The target is a eukaryotic 2Fe-2S ferredoxin.

Target sequence: MQVRQFSCGIGYPPKPEENPVRFSFLYTKENDKQEVLAREGETLLEVAHNNKIELEGACEQSLACSTCHVILEEEIFENLESPKEEEEDLLDLAYGLTLTSRLGCQVKVTRAMEGMLVKLPSNTRNFYVDKNKLDLHK

Starting binder sequence: QLAYLILKRRGREYLDYLREEIRRKGSLSRKAVIERVKEIVRGIEVAEYIAQFERLVNSVPESNPERIYDLTSMFFNVVLDKMAS

Predicted starting complex, target first:
Amino acid sequence: MQVRQFSCGIGYPPKPEENPVRFSFLYTKENDKQEVLAREGETLLEVAHNNKIELEGACEQSLACSTCHVILEEEIFENLESPKEEEEDLLDLAYGLTLTSRLGCQVKVTRAMEGMLVKLPSNTRNFYVDKNKLDLHK
Amino acid sequence: QLAYLILKRRGREYLDYLREEIRRKGSLSRKAVIERVKEIVRGIEVAEYIAQFERLVNSVPESNPERIYDLTSMFFNVVLDKMAS
Repeated sequence: MQVRQFSCGIGYPPKPEENPVRFSFLYTKENDKQEVLAREGETLLEVAHNNKIELEGACEQSLACSTCHVILEEEIFENLESPKEEEEDLLDLAYGLTLTSRLGCQVKVTRAMEGMLVKLPSNTRNFYVDKNKLDLHK
Repeated sequence: QLAYLILKRRGREYLDYLREEIRRKGSLSRKAVIERVKEIVRGIEVAEYIAQFERLVNSVPESNPERIYDLTSMFFNVVLDKMAS
């Protein structure tokens, strides 16, 4: 199985006429806020990839790593089902863990998420993580 | 380093106590958990995390002690992570 950059989801965001859920990702290290369009029922990892947000993860390996770590607003976090034990174990390994941390492959979009801000940990955009990163020394 | 190891031990000891309380009583007191956690981390600069923990715990009914336990465990992991950085 080959891992592809932005391989989760269908590869593109919904059109405005498809009644999307609208919210933003924040790259916390760069303070870079990016607005996205999402379909209800997509995971945050799928949404990120559909909108070319640099959140690491592969859909065929859900709950395989902690790289799709996202930080949610308290109100959003409180209304989600508790993470399963497997997710909690992976979150313990996540860089920049917070009290409202989840794995993006486990959180599905709802209408209540309209206008939310999803923070990405400061280690997002790691240029030397794997073969799909830009190699500046070639 | 010493403060990190002390917190790790005290946090684990309290979590073990909470698991036993859940087994015996089927519930946890939100107030008791919050007060004890504040005592355990006294002297560590984590006021923002304490305030957030308090808000999150108060959003959980005492009849869901597993959620309160999970939040408490996560709080200690967050504080330990900050101390290690």

Every structure and binding effect described here is a computed prediction, not a measurement.

## V78I

Binder V78 rests against the target's L97, T98 and L99. What is the verdict on V78I? Detrimental, by prediction. The variant has no reliable bound pose, perhaps because this loop leaves little room for an extra carbon.

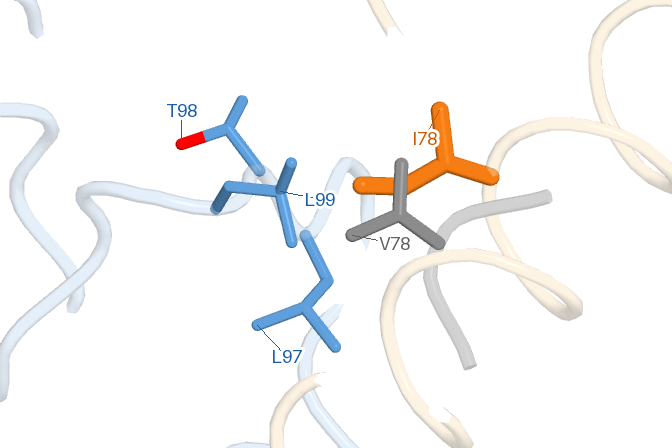
V78I, with the old side chain in gray, the new one in orange, and target L97, T98 and L99 in blue. In every panel, a dashed line is a polar contact in that particular model; the discussion ignores those that don't recur across predictions.

## Q52M+D81L

Binder Q52 hydrogen-bonds to target E74 and lies against L99, while binder D81 grazes target G96 and L97. How does binding shift with Q52M+D81L? It is predicted to shift downward. No dependable complex emerges, and although methionine cannot replace that hydrogen bond, either swap could be responsible.

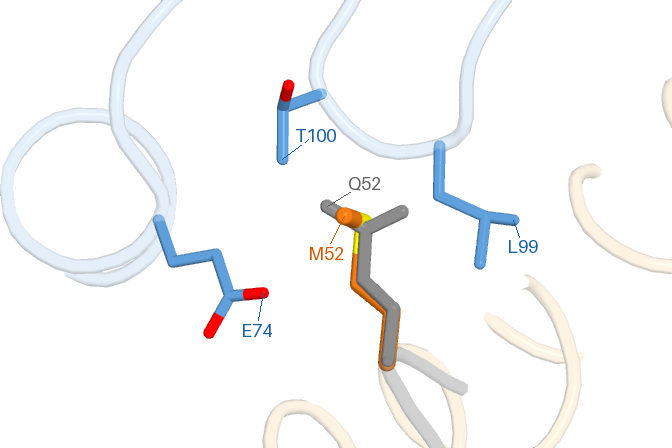
Q52M beside target E74, L99 and T100.

## Q52D

Can Q52D, which replaces only the glutamine bonded to target E74, out-bind the starting design? No, the prediction falls short. Its placement is uncertain, but aspartate is shorter and would probably repel the glutamate.

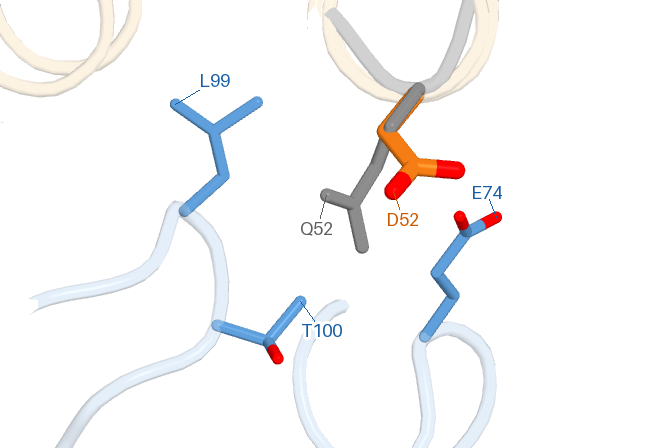
Q52D laid onto the earlier design's pose, with target E74, L99 and T100.

## N77R

Binder N77 hydrogen-bonds to target D92. Is N77R worse at binding than the starting design? No, it is predicted to be far better, and becomes the best design so far. Arginine forms salt bridges with target D89 and D92 and a hydrogen bond to the backbone of E88. Its length and positive charge appear well suited to this acidic helix.

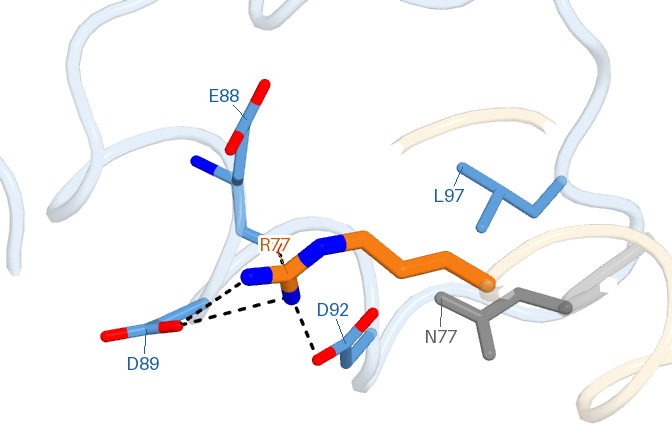
N77R with target E88, D89, D92 and L97.

## F53I

Binder F53 only brushes target L99. Does F53I damage binding? It does; predicted binding suffers. Isoleucine brushes the same leucine, so the contacts do not explain the loss.

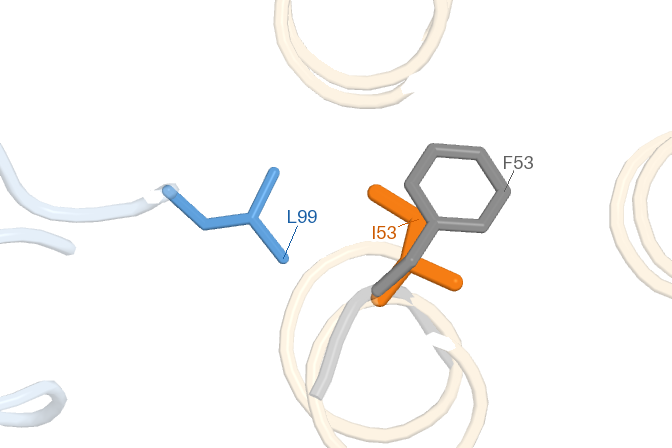
F53I near target L99.

## V78Y

Binder V78 still sits against target L97, T98 and L99. True or false: would V78Y boost affinity? False; computed affinity drops sharply. The variant finds no convincing pose, suggesting that the ring is too bulky here.

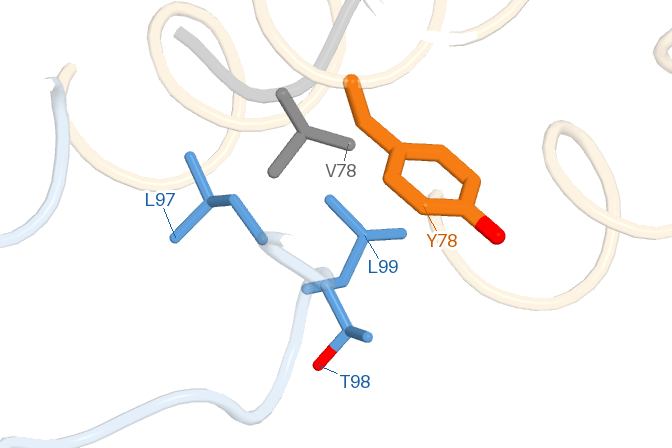
V78Y with target L97, T98 and L99.

## R67K

Binder R67 hydrogen-bonds to target S82 and the backbone of F77 and L80. What is the verdict on R67K? It is predicted to be detrimental. Lysine bonds to the backbone of target E78 and L80 but loses the bonds to F77 and S82. Since the charge is unchanged, arginine's broad array of hydrogen-bond donors probably matters.

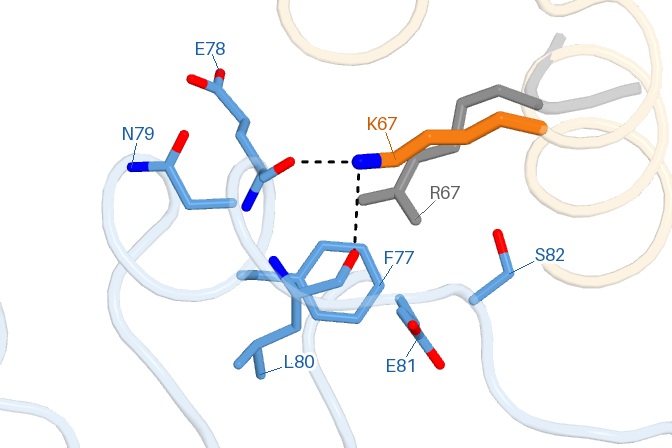
R67K alongside the target stretch from F77 to S82.

## Q52M+L56K

Binder Q52 bonds to target E74, and binder L56 nestles against target E74, E78 and L99. Which way does binding move, if at all, with Q52M+L56K? Steeply downward, in the prediction. No trustworthy pose remains. Losing the hydrogen bond could hurt, as could burying a charge, and this pair cannot separate the effects.

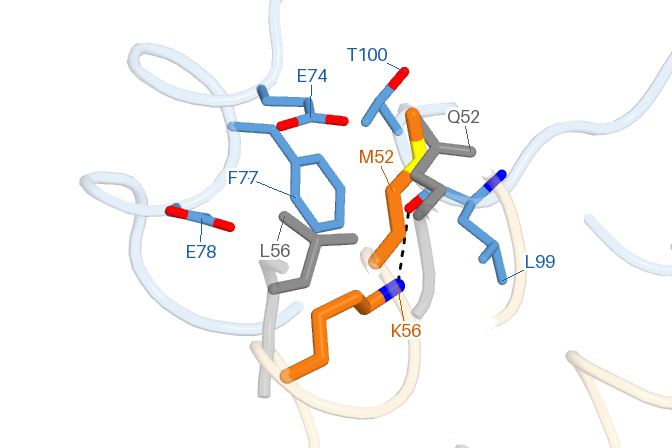
Q52M+L56K with target E74, F77, E78, L99 and T100.

## L71F

Binder L71 makes only glancing contact with target F77. Can L71F out-bind the best design so far? No, it is expected to fall far short. The binder cannot be placed with confidence. Light contact need not mean spare room, and the ring may crowd the interface or the binder's own helices.

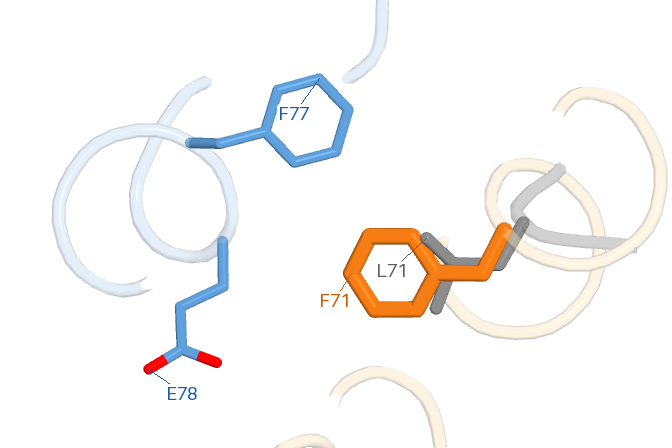
L71F near target F77 and E78.

## S59R+S73K

Binder S59 lies against target E78, and binder S73 scarcely reaches target E88. Does S59R+S73K bind less well than the best design so far? No, its modelled binding is better, and both swaps are carried forward with N77R. R59 forms salt bridges with target E74 and E78, and K73 with target E88. Binder D70 also no longer sits close to the like charge of target E88. Better charge matching is the likely reason, though neither swap can take sole credit.

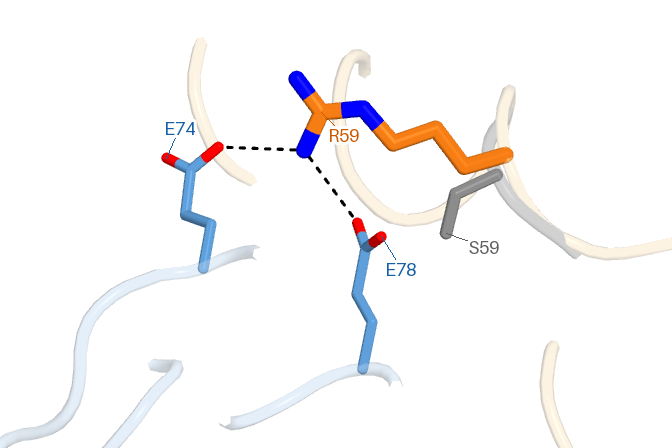
S59R with target E74 and E78.

## L56K

Binder L56 still contacts target E74, E78 and L99. Does L56K alone harm binding? It does; predicted binding suffers badly. There is no reliable pose to inspect. Despite the acids nearby, this spot seems to need a nonpolar side chain against target L99.

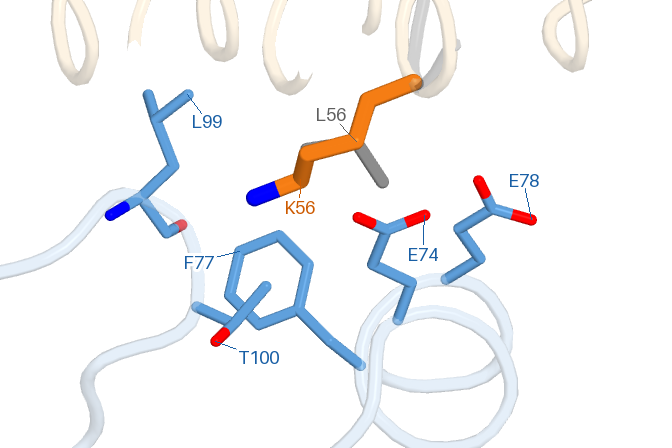
L56K laid onto the earlier design's pose, with target E74, F77, E78, L99 and T100.

## R67K in a new setting

Binder R67 now bonds to target S82 and the backbone of F77, E78 and L80. Is it true that R67K would raise affinity here? No; computed affinity goes down. Lysine keeps only the bonds to target E78 and L80, again suggesting that its amine cannot span what arginine does.

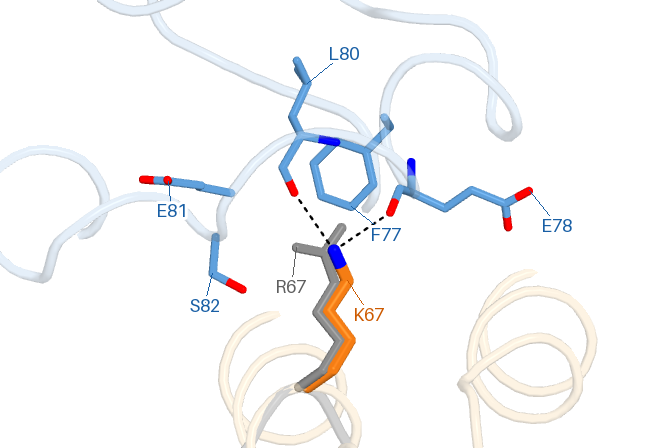
R67K with target F77, E78, L80, E81 and S82.

## R77N

Binder R77 engages target E88, D89 and D92. What is the verdict on going back with R77N? Detrimental, the prediction says. Asparagine offers just a hydrogen bond to target D92. Elsewhere, binder R59 loses its bridge to target E74, and binder D70 again approaches target E88. Arginine may therefore help seat the wider interface.

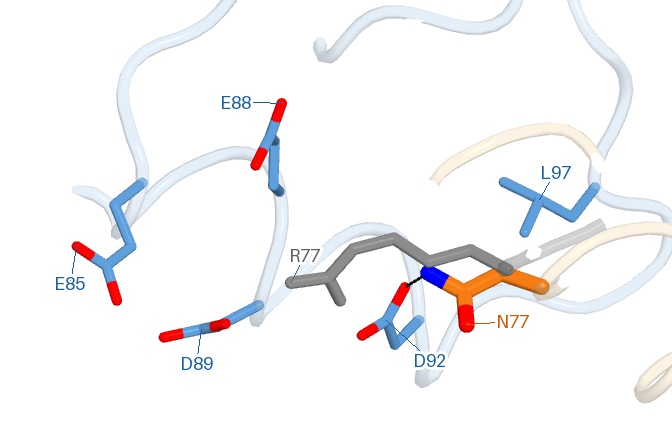
R77N with target E85, E88, D89, D92 and L97.

## R67S+D81I

Binder R67 holds the target backbone and S82, while binder D81 leans on target L97. How does binding shift with R67S+D81I? It is predicted to shift far downward. S67 merely skims target S82, I81 lies against target D92 and L97, and binder D70 comes close to target E88. The lost arginine bonds are a plausible cause, given R67K, but D81I may contribute.

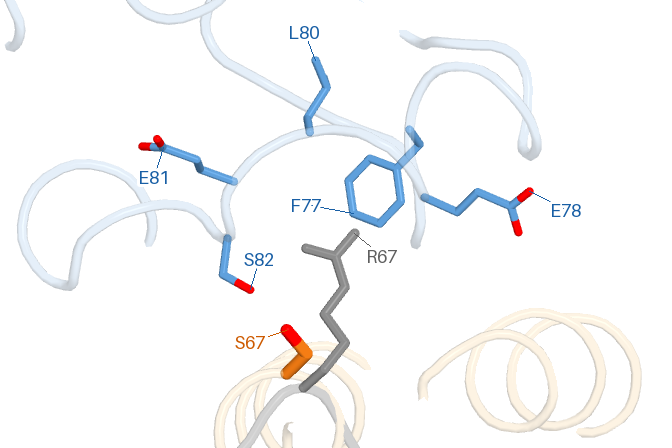
R67S with target F77, E78, L80, E81 and S82.

## V78Y in a new setting

With R59 and K73 present, binder V78 still meets target L97, T98 and L99. Can V78Y now out-bind the best design so far? No, predicted binding falls far short. Tyrosine touches target L97 and T98 but loses L99, as do binder M74 and F75, and binder R59 loses its bridge to target E74. The ring seems to wedge the surfaces apart.

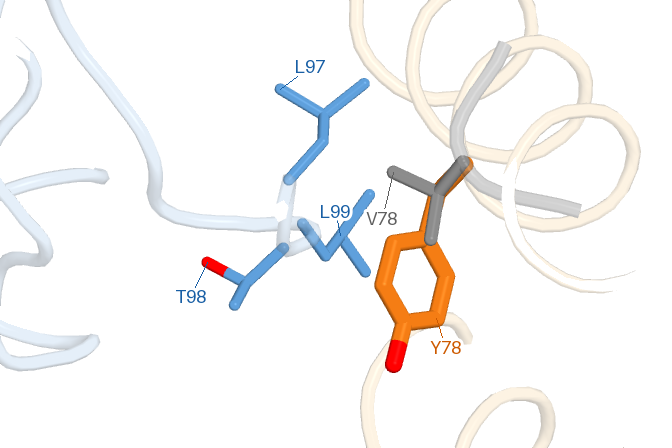
V78Y beside target L97, T98 and L99.

## D81N

Binder D81 rests on target L97. Is D81N worse at binding than the best design so far? No, it is predicted to be better, and the swap is kept. Asparagine retains that contact and adds hydrogen bonds to the backbone of target D92 and A94. Its amide can donate to backbone carbonyls where aspartate cannot, and shedding a negative charge probably helps too.

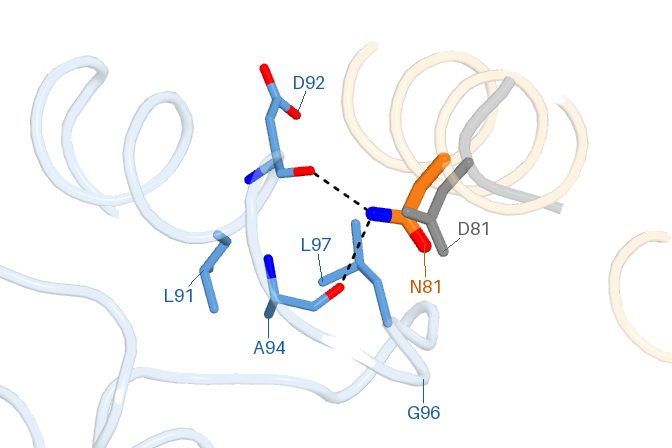
D81N with target L91, D92, A94, G96 and L97.

## V78T

Binder V78 remains against target L97, T98 and L99. Does V78T damage binding? It doesn't; predicted binding is about level, and valine stays. Threonine touches target T98 and hydrogen-bonds to its backbone. It is close to valine in size, and the new bond may offset the lost leucine contacts.

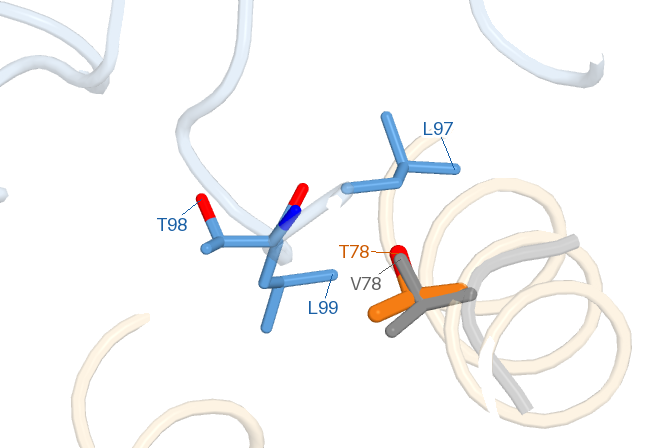
V78T with target L97, T98 and L99.

## What does this target want?

The best design overall carries S59R+S73K+N77R+D81N. It is predicted to bind far better than the start, with a confidently modelled interface.

Its sequence: QLAYLILKRRGREYLDYLREEIRRKGSLSRKAVIERVKEIVRGIEVAEYIAQFERLVNRVPESNPERIYDLTKMFFRVVLNKMAS

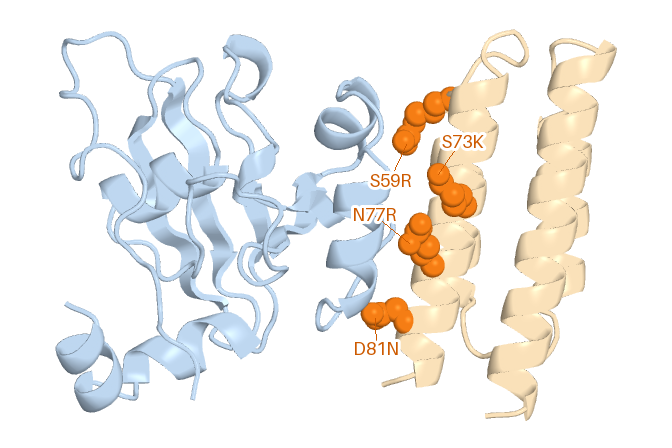
The whole final complex, with the target in pale blue, the binder in pale orange, and side chains that differ from the start as orange spheres.

The predictions favor a nonpolar center ringed by positive charges and hydrogen-bond donors, all on the binder's third and fourth helices. At the center, binder L56, M74, F75 and V78 cover the target loop from L97 to L99. Position 56 does better with leucine than lysine, and position 78 needs something small, such as valine or threonine.

Around the center, binder R55 and R59 pair with the acidic patch at target E74 and E78, while binder K73 and R77 meet the patch at target E88, D89 and D92. For hydrogen bonds, the predictions favor arginine at binder position 67 and asparagine at 81 facing the target backbone, and glutamine at 52 facing target E74.

They argue against extra bulk at binder positions 71 and 78, an acid at 52, and isoleucine in place of F53. They also warn against adding lysine just because the target is acidic: it is a poor substitute for either the binder's L56 or its R67.